# Designing a minibinder against PorC

The target is pyruvate synthase subunit PorC from Bacillota, or possibly one domain of it: MKSQFMFSGIGGQGAISIGELICTAAMKKGYVVTFAPSYGQEKRGGRTMCQMVVSEEMGSPIISEADLLLVMDERSLKDYEKQVKAGGYLIINSNMVEIKPERTDIHVIYVPANDIAHEIGNAKVANMVALGVAMKHLDFVDVDSVKAELKAVFTGSKERLIPINEAALDRGYQF

The starting design is a 68-residue minibinder: MKRRILIVIEELDDGRYKATIRGYEGDDDDDDDDDPVVYEYRAIGVKNEEEFAELVEELVEEIKKKMQ

This is the structural model for those sequences.
Amino acid sequence: MKSQFMFSGIGGQGAISIGELICTAAMKKGYVVTFAPSYGQEKRGGRTMCQMVVSEEMGSPIISEADLLLVMDERSLKDYEKQVKAGGYLIINSNMVEIKPERTDIHVIYVPANDIAHEIGNAKVANMVALGVAMKHLDFVDVDSVKAELKAVFTGSKERLIPINEAALDRGYQF
Amino acid sequence: MKRRILIVIEELDDGRYKATIRGYEGDDDDDDDDDPVVYEYRAIGVKNEEEFAELVEELVEEIKKKMQ
Repeated sequence: MKSQFMFSGIGGQGAISIGELICTAAMKKGYVVTFAPSYGQEKRGGRTMCQMVVSEEMGSPIISEADLLLVMDERSLKDYEKQVKAGGYLIINSNMVEIKPERTDIHVIYVPANDIAHEIGNAKVANMVALGVAMKHLDFVDVDSVKAELKAVFTGSKERLIPINEAALDRGYQF
Repeated sequence: MKRRILIVIEELDDGRYKATIRGYEGDDDDDDDDDPVVYEYRAIGVKNEEEFAELVEELVEEIKKKMQ
């Protein structure tokens, strides 16, 4: 088994954070995981992206094609759409992306992640909604494993944020 | 221009390893601690030292290519 995927957005949208979360969950299930974050050079609205490989055996951490791409903004779509392999998945945060992809050989999923997060009661969990949608198409990890990692990471005063992040993940997974 | 590659190796609770490899570029007159990260790779769950060494070599080479 080998899964190659990318999450991308603007700084503050939490694309790297959800990548770290799912990768740590996958590692705890016994997979070998590579994680390659990339940070924008601009001081304001800089691009963030992470490339991830989850596999049973160690392989190259460098990917040329993605089984799944999650984009939280329009620049990410423009920059990375071409890297989705034929038959792969492209998940688009429709609240932040008004343009349409040009690909016709992939599965495109539009999720209004910001609207759903607002309905749940916290606009800051849009990234967790998007992660939930992505997880429907990533078969190495389940929702319970990611929830366990949330509880491990959100400690002390942050423990109060666990329920709303779990709700966001569930809502995305059921989308 | 000064270029550095930082390698951090951590043993995990279950005896597996995590490797973090970062590439930095900065001015010669700057404090190294403030140099911007240009590229970063993490490999998690590596089981033995030989696979780890091969991974580190591959990642360092990729960082060198991207920092040119």

The binder's third strand pairs with the target strand carrying V33 and F35. Its second strand reaches target M27, on a helix, while its own helix lies against the target loop from M58 to I62. The structures and binding effects described here, however plausible, are computed and have not been measured.

## E40N and G45W

Binder E40 rests on target P37, and binder G45 grazes target M27, Y31 and V32. What happens with asparagine and tryptophan in their places?

Predicted binding is weaker, and the mutant cannot be placed reliably. Tryptophan may crowd the glycine's site, but either replacement could be responsible.

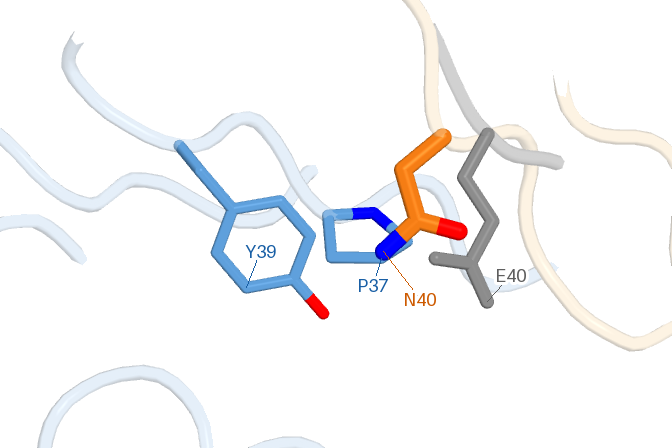
E40N near target P37 and Y39, with the mutant laid onto the earlier pose (old side chain gray, new one orange, target residues blue). In every panel, a dashed line is a polar contact in that particular model; the discussion ignores those that don't recur across predictions.

## E51K and L59P

In the binder's helix, E51 contacts target M58 and L59 contacts target P61. How do a charge reversal and a proline fare?

Predicted binding is essentially unchanged. Both contacts persist, and binder E58 gains one with target I62. Proline usually strains a helix, but the pair shows no net cost and is not kept.

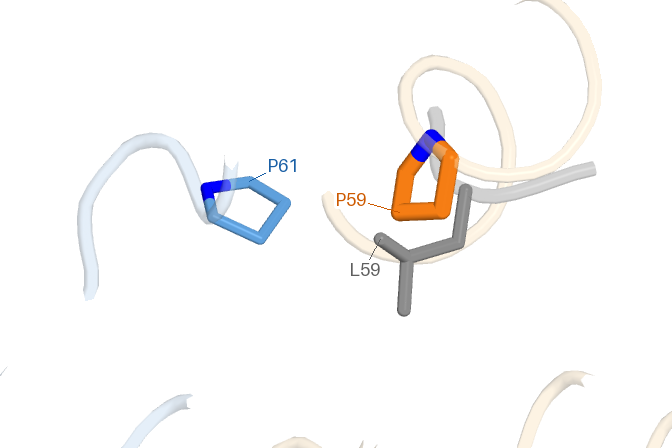
L59P beside target P61.

## Y41L and I44D

Binder Y41 lies against target A36 and I62. Binder I44 touches target M27 and makes a backbone hydrogen bond with target V33. What do leucine and aspartate do here?

The mutant comes out behind in the prediction, with an uncertain pose. A charge beside nonpolar M27 is a plausible cause, though losing the tyrosine may also matter.

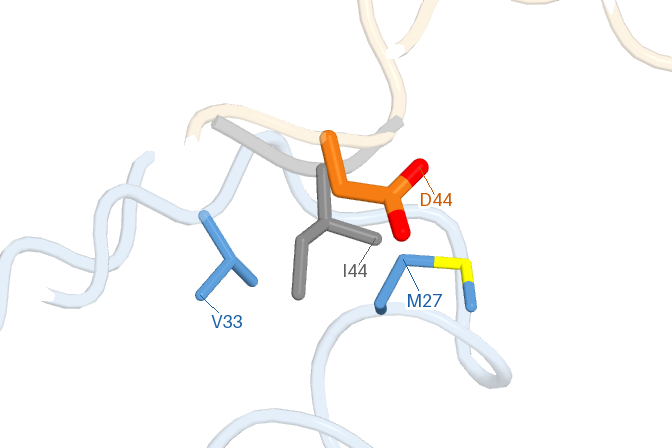
I44D beside target M27 and V33.

## R42K

Binder R42 forms a salt bridge with target E20 and meets target F35 through both packing and a backbone hydrogen bond. Can lysine stand in?

Predicted binding stays about level, and arginine remains. Lysine retains only the backbone bond, suggesting that the salt bridge contributes little overall.

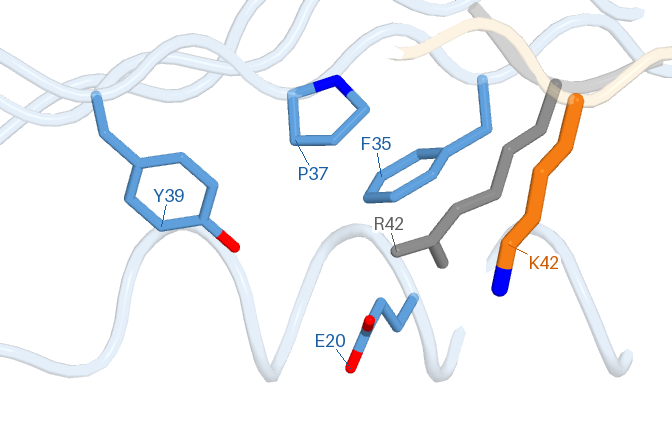
R42K with target E20, F35, P37 and Y39.

## L12A

Binder L12, on the first strand, only brushes target M27. Does shortening it matter?

Predicted binding is reduced, and the pose becomes unreliable. So light a contact hardly explains this; leucine may also support the binder's own sheet.

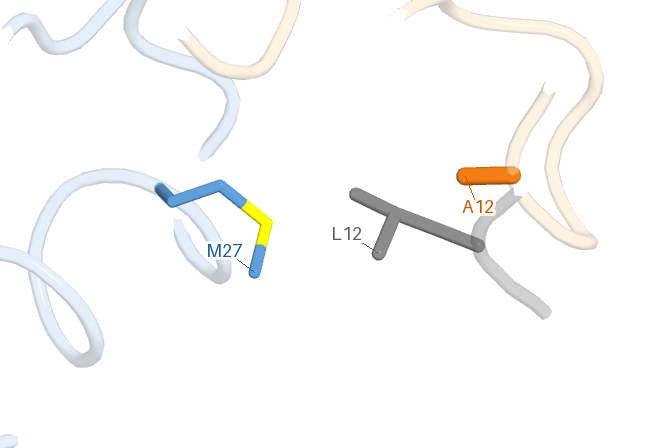
L12A near target M27.

## R16K

Binder R16 hydrogen-bonds to the backbone of target M27. What follows from changing it to lysine?

Predicted binding is weaker, with no dependable placement. The charge is preserved, so arginine's longer reach and broad hydrogen-bonding group probably matter.

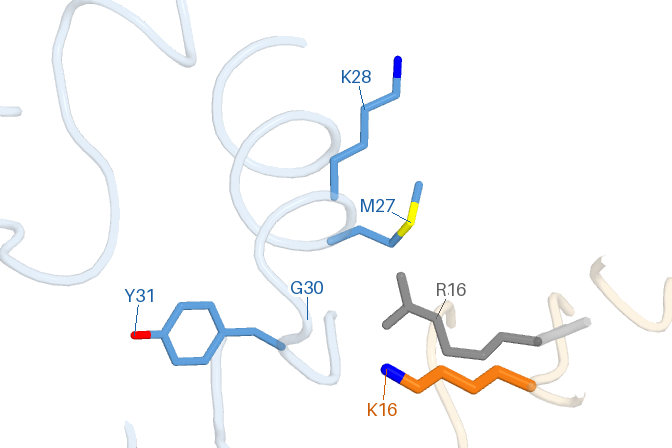
R16K with target M27, K28, G30 and Y31.

## R42Q

Binder R42 still bridges to target E20 and sits against target F35. How does neutral glutamine compare?

Predicted binding is improved, making this the best design so far. Q42 gives up the salt bridge but keeps both the packing and the backbone bond with F35. An uncharged polar group may suit this spot, although the contacts alone do not explain the gain.

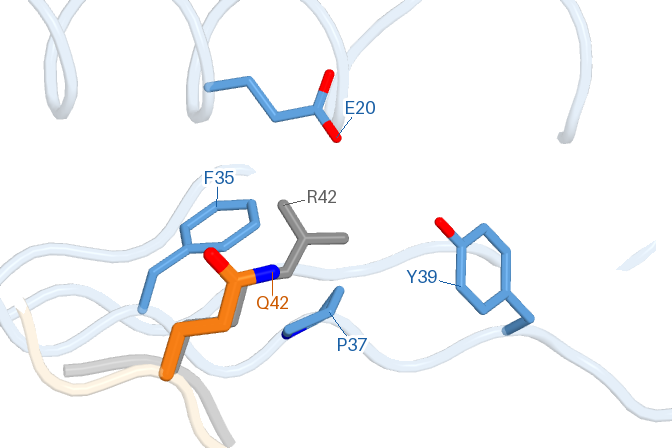
R42Q with target E20, F35, P37 and Y39.

## R16F and E40L

Binder R16 bonds to the backbone of target M27, and binder E40 leans on target P37. What if both become hydrophobic?

The mutant falls far behind in the prediction and has no trustworthy pose. Phenylalanine cannot supply arginine's side-chain hydrogen bond, but E40L may share the blame.

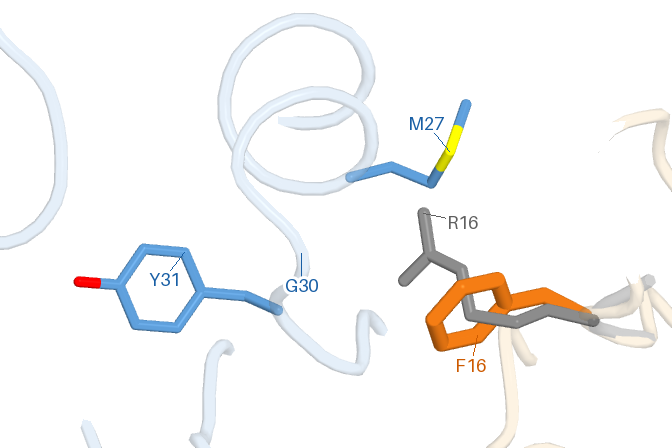
R16F near target M27, G30 and Y31, with the mutant laid onto the earlier pose.

## A43L and I44M

Binder A43 skims target V33 and T34, while binder I44 contacts target M27 and pairs with V33's backbone. What do leucine and methionine bring?

Predicted binding is much stronger, and both replacements join Q42 in the best design so far. M44 keeps the backbone bond and packs against V33 as well as M27; L43 lightly touches target V32, V33 and T34. Binder Y41 trades target I62 for T34, and binder E51 leaves target M58. Flexible methionine may fit the nonpolar patch better, but the credit belongs to the pair.

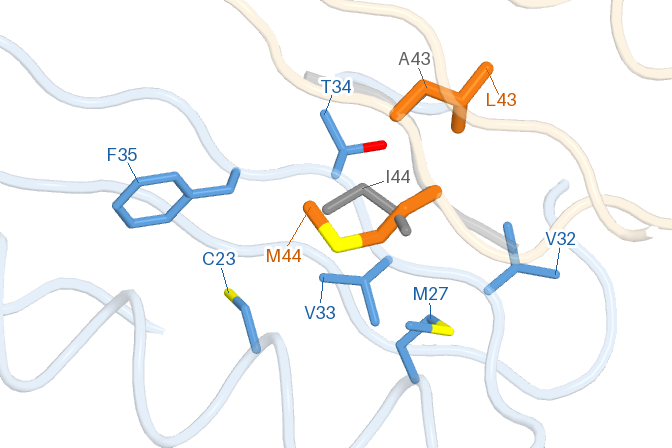
I44M and A43L with target C23, M27, V32, V33, T34 and F35.

## E40Y

Binder E40 still rests on target P37. What is the effect of an aromatic ring here?

Predicted binding is sharply reduced. Yet Y40 touches target P37 and Y39, binder E51 regains target M58, and binder E58 hydrogen-bonds to target S60. These additions do not explain the loss. Glutamate's charge may be useful, perhaps through attraction to nearby positive groups.

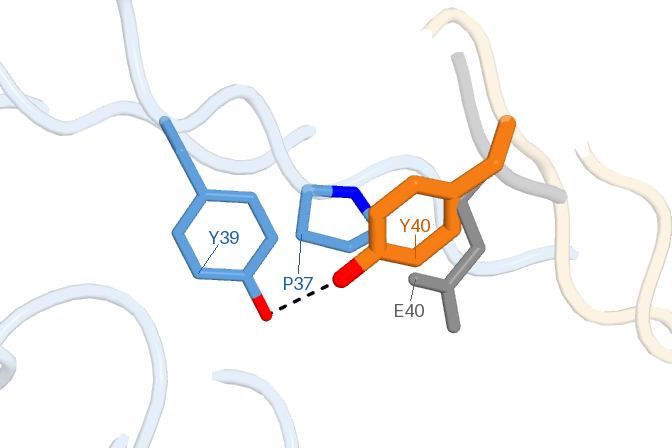
E40Y beside target P37 and Y39.

## Y41I and Q42V

Binder Y41 now lies on target T34 and A36, and binder Q42 on target F35. How do two branched, strand-favoring residues perform?

The prediction puts this mutant behind. V42 preserves the F35 contacts, but I41 only grazes target T34, F35 and A36. Losing the ring's coverage is a possible cause, as is losing glutamine's polarity.

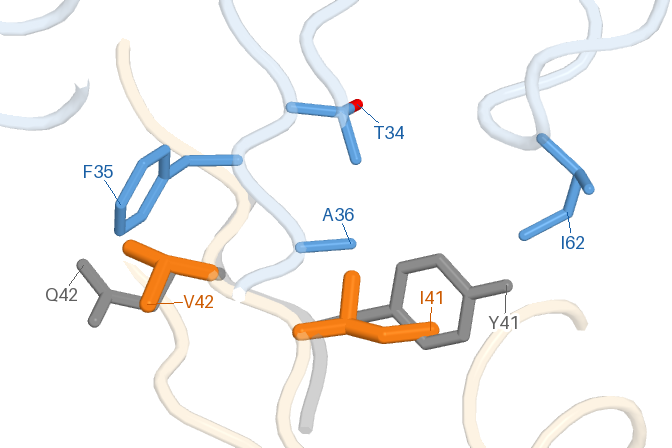
Q42V and Y41I with target T34, F35, A36 and I62.

## E58I and K64I

Binder E58 touches target P61, while binder K64 has no lasting target contact. What happens when both become isoleucine?

Predicted binding hardly moves, and neither is kept. I58 still meets P61 and I64 makes no stable contact, so the added hydrophobicity apparently finds nothing new to cover.

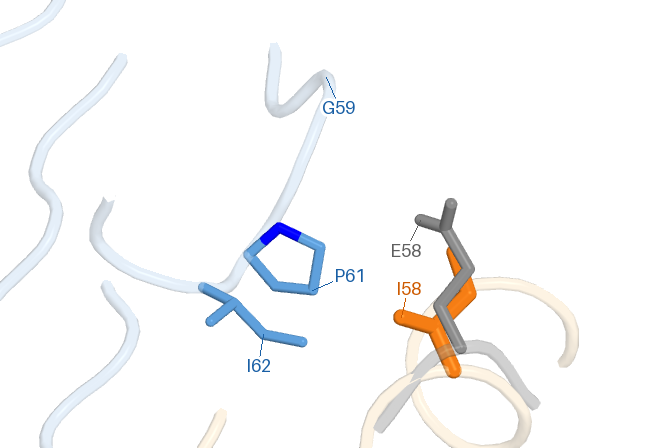
E58I with target G59, P61 and I62.

## D35S and L43E

Binder D35, in a loop, brushes target K43, and binder L43 lightly touches target V32, V33 and T34. What comes of serine and glutamate, respectively?

Predicted binding is far weaker. S35 loses its fleeting contact. E43 packs against and hydrogen-bonds to target T34, while binder Y41 loses that residue. The cost of a charge among nonpolar neighbors may outweigh the new bond, though D35S could contribute.

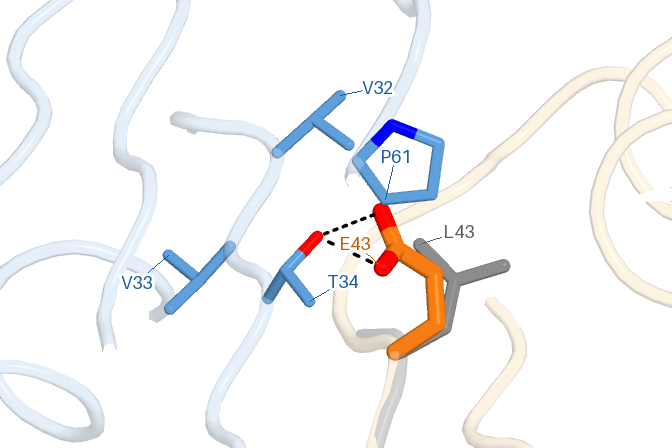
L43E with target V32, V33, T34 and P61.

## Q42L

Binder Q42 rests against target F35 and bonds to its backbone. How does leucine compare?

It comes out behind in the prediction. The F35 contacts survive and the binder's helix gains contacts with target M58 and S60, but binder Y41 loses target T34. This suggests that glutamine's polar tip offers something nonpolar packing cannot.

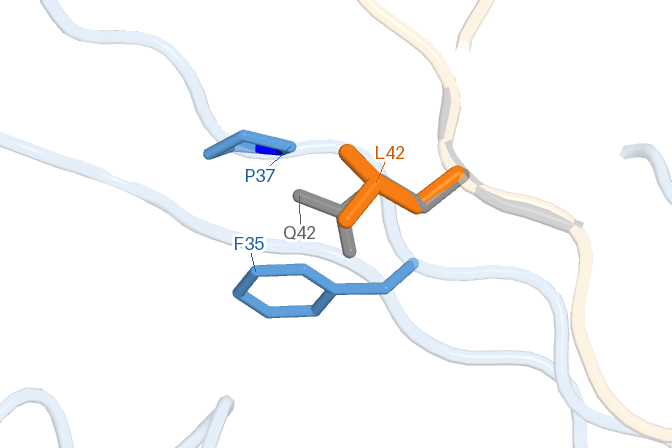
Q42L beside target F35 and P37.

## D33T

Binder D33, in the acidic loop, makes glancing contact with target K43. Does threonine change anything?

Predicted binding is effectively unchanged, so aspartate stays. T33 has no persistent target contact, suggesting that this position is peripheral.

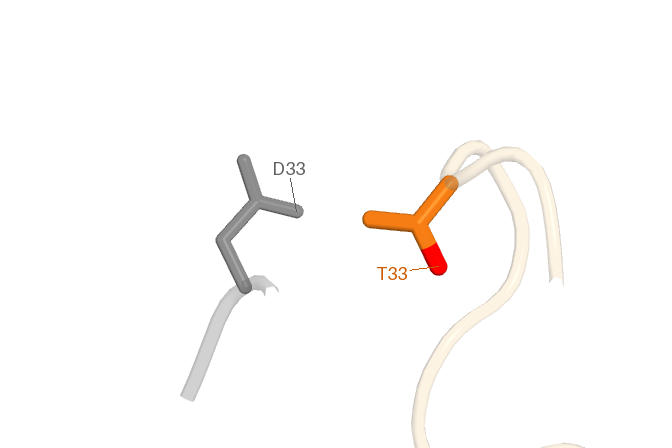
D33T, with the old binder laid onto the new pose and no target residue close enough to draw.

## L43I and E58S

Binder L43 skims target V32, V33 and T34, and binder E58 touches target P61. What do isoleucine and serine do?

Predicted binding is reduced. I43 grazes only V33, S58 scarcely reaches P61, and binder Y41 shifts from target T34 to I62. Thinner coverage at either replaced position could account for the loss.

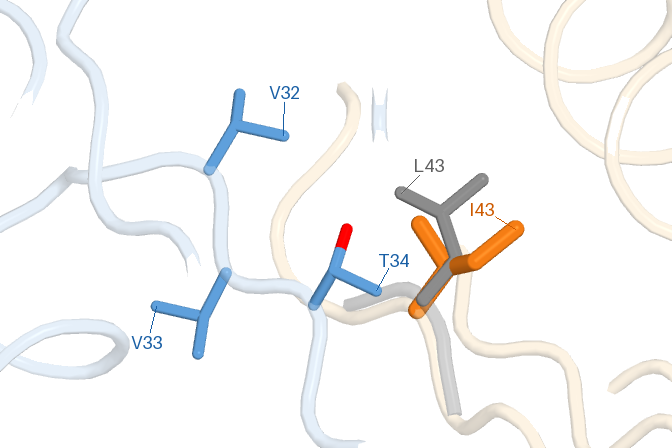
L43I with target V32, V33 and T34.

## What this target wants

The best design overall carries R42Q, A43L and I44M. It has a confidently modelled interface and much stronger predicted binding than the starting design: MKRRILIVIEELDDGRYKATIRGYEGDDDDDDDDDPVVYEYQLMGVKNEEEFAELVEELVEEIKKKMQ

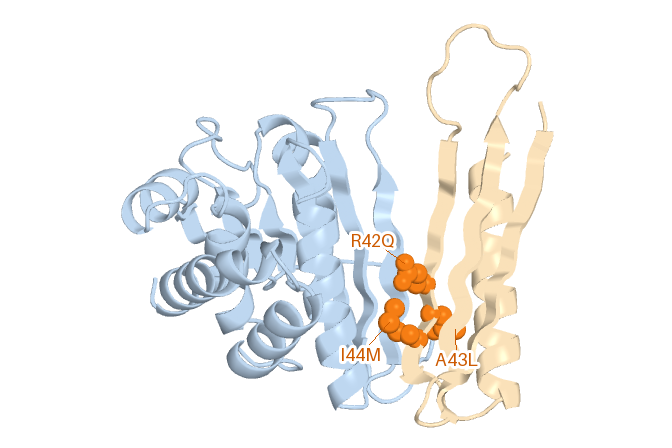
The final complex, with the target pale blue, the binder pale orange and side chains that differ from the start as orange spheres.

The predictions favor a binder strand whose positions 42 and 44 make backbone hydrogen bonds to target F35 and V33. Along it, they prefer glutamate at 40 beside target P37 and neutral, polar glutamine at 42. Tyrosine at 41 covers target T34 and A36, and nonpolar leucine and methionine suit 43 and 44, although these three were only changed in combinations. Around target M27, the predictions favor keeping binder L12 for its bulk and R16 for its hydrogen bond.

Binder L55, E58, L59 and E62 cover the loop holding target M58, P61 and I62, and the helix tolerates some replacements. The predictions argue against tyrosine at binder position 40, leucine at 42, alanine at 12 and lysine at 16, and less conclusively against acidic residues at 43 or 44. Extra contacts alone do not ensure stronger predicted binding.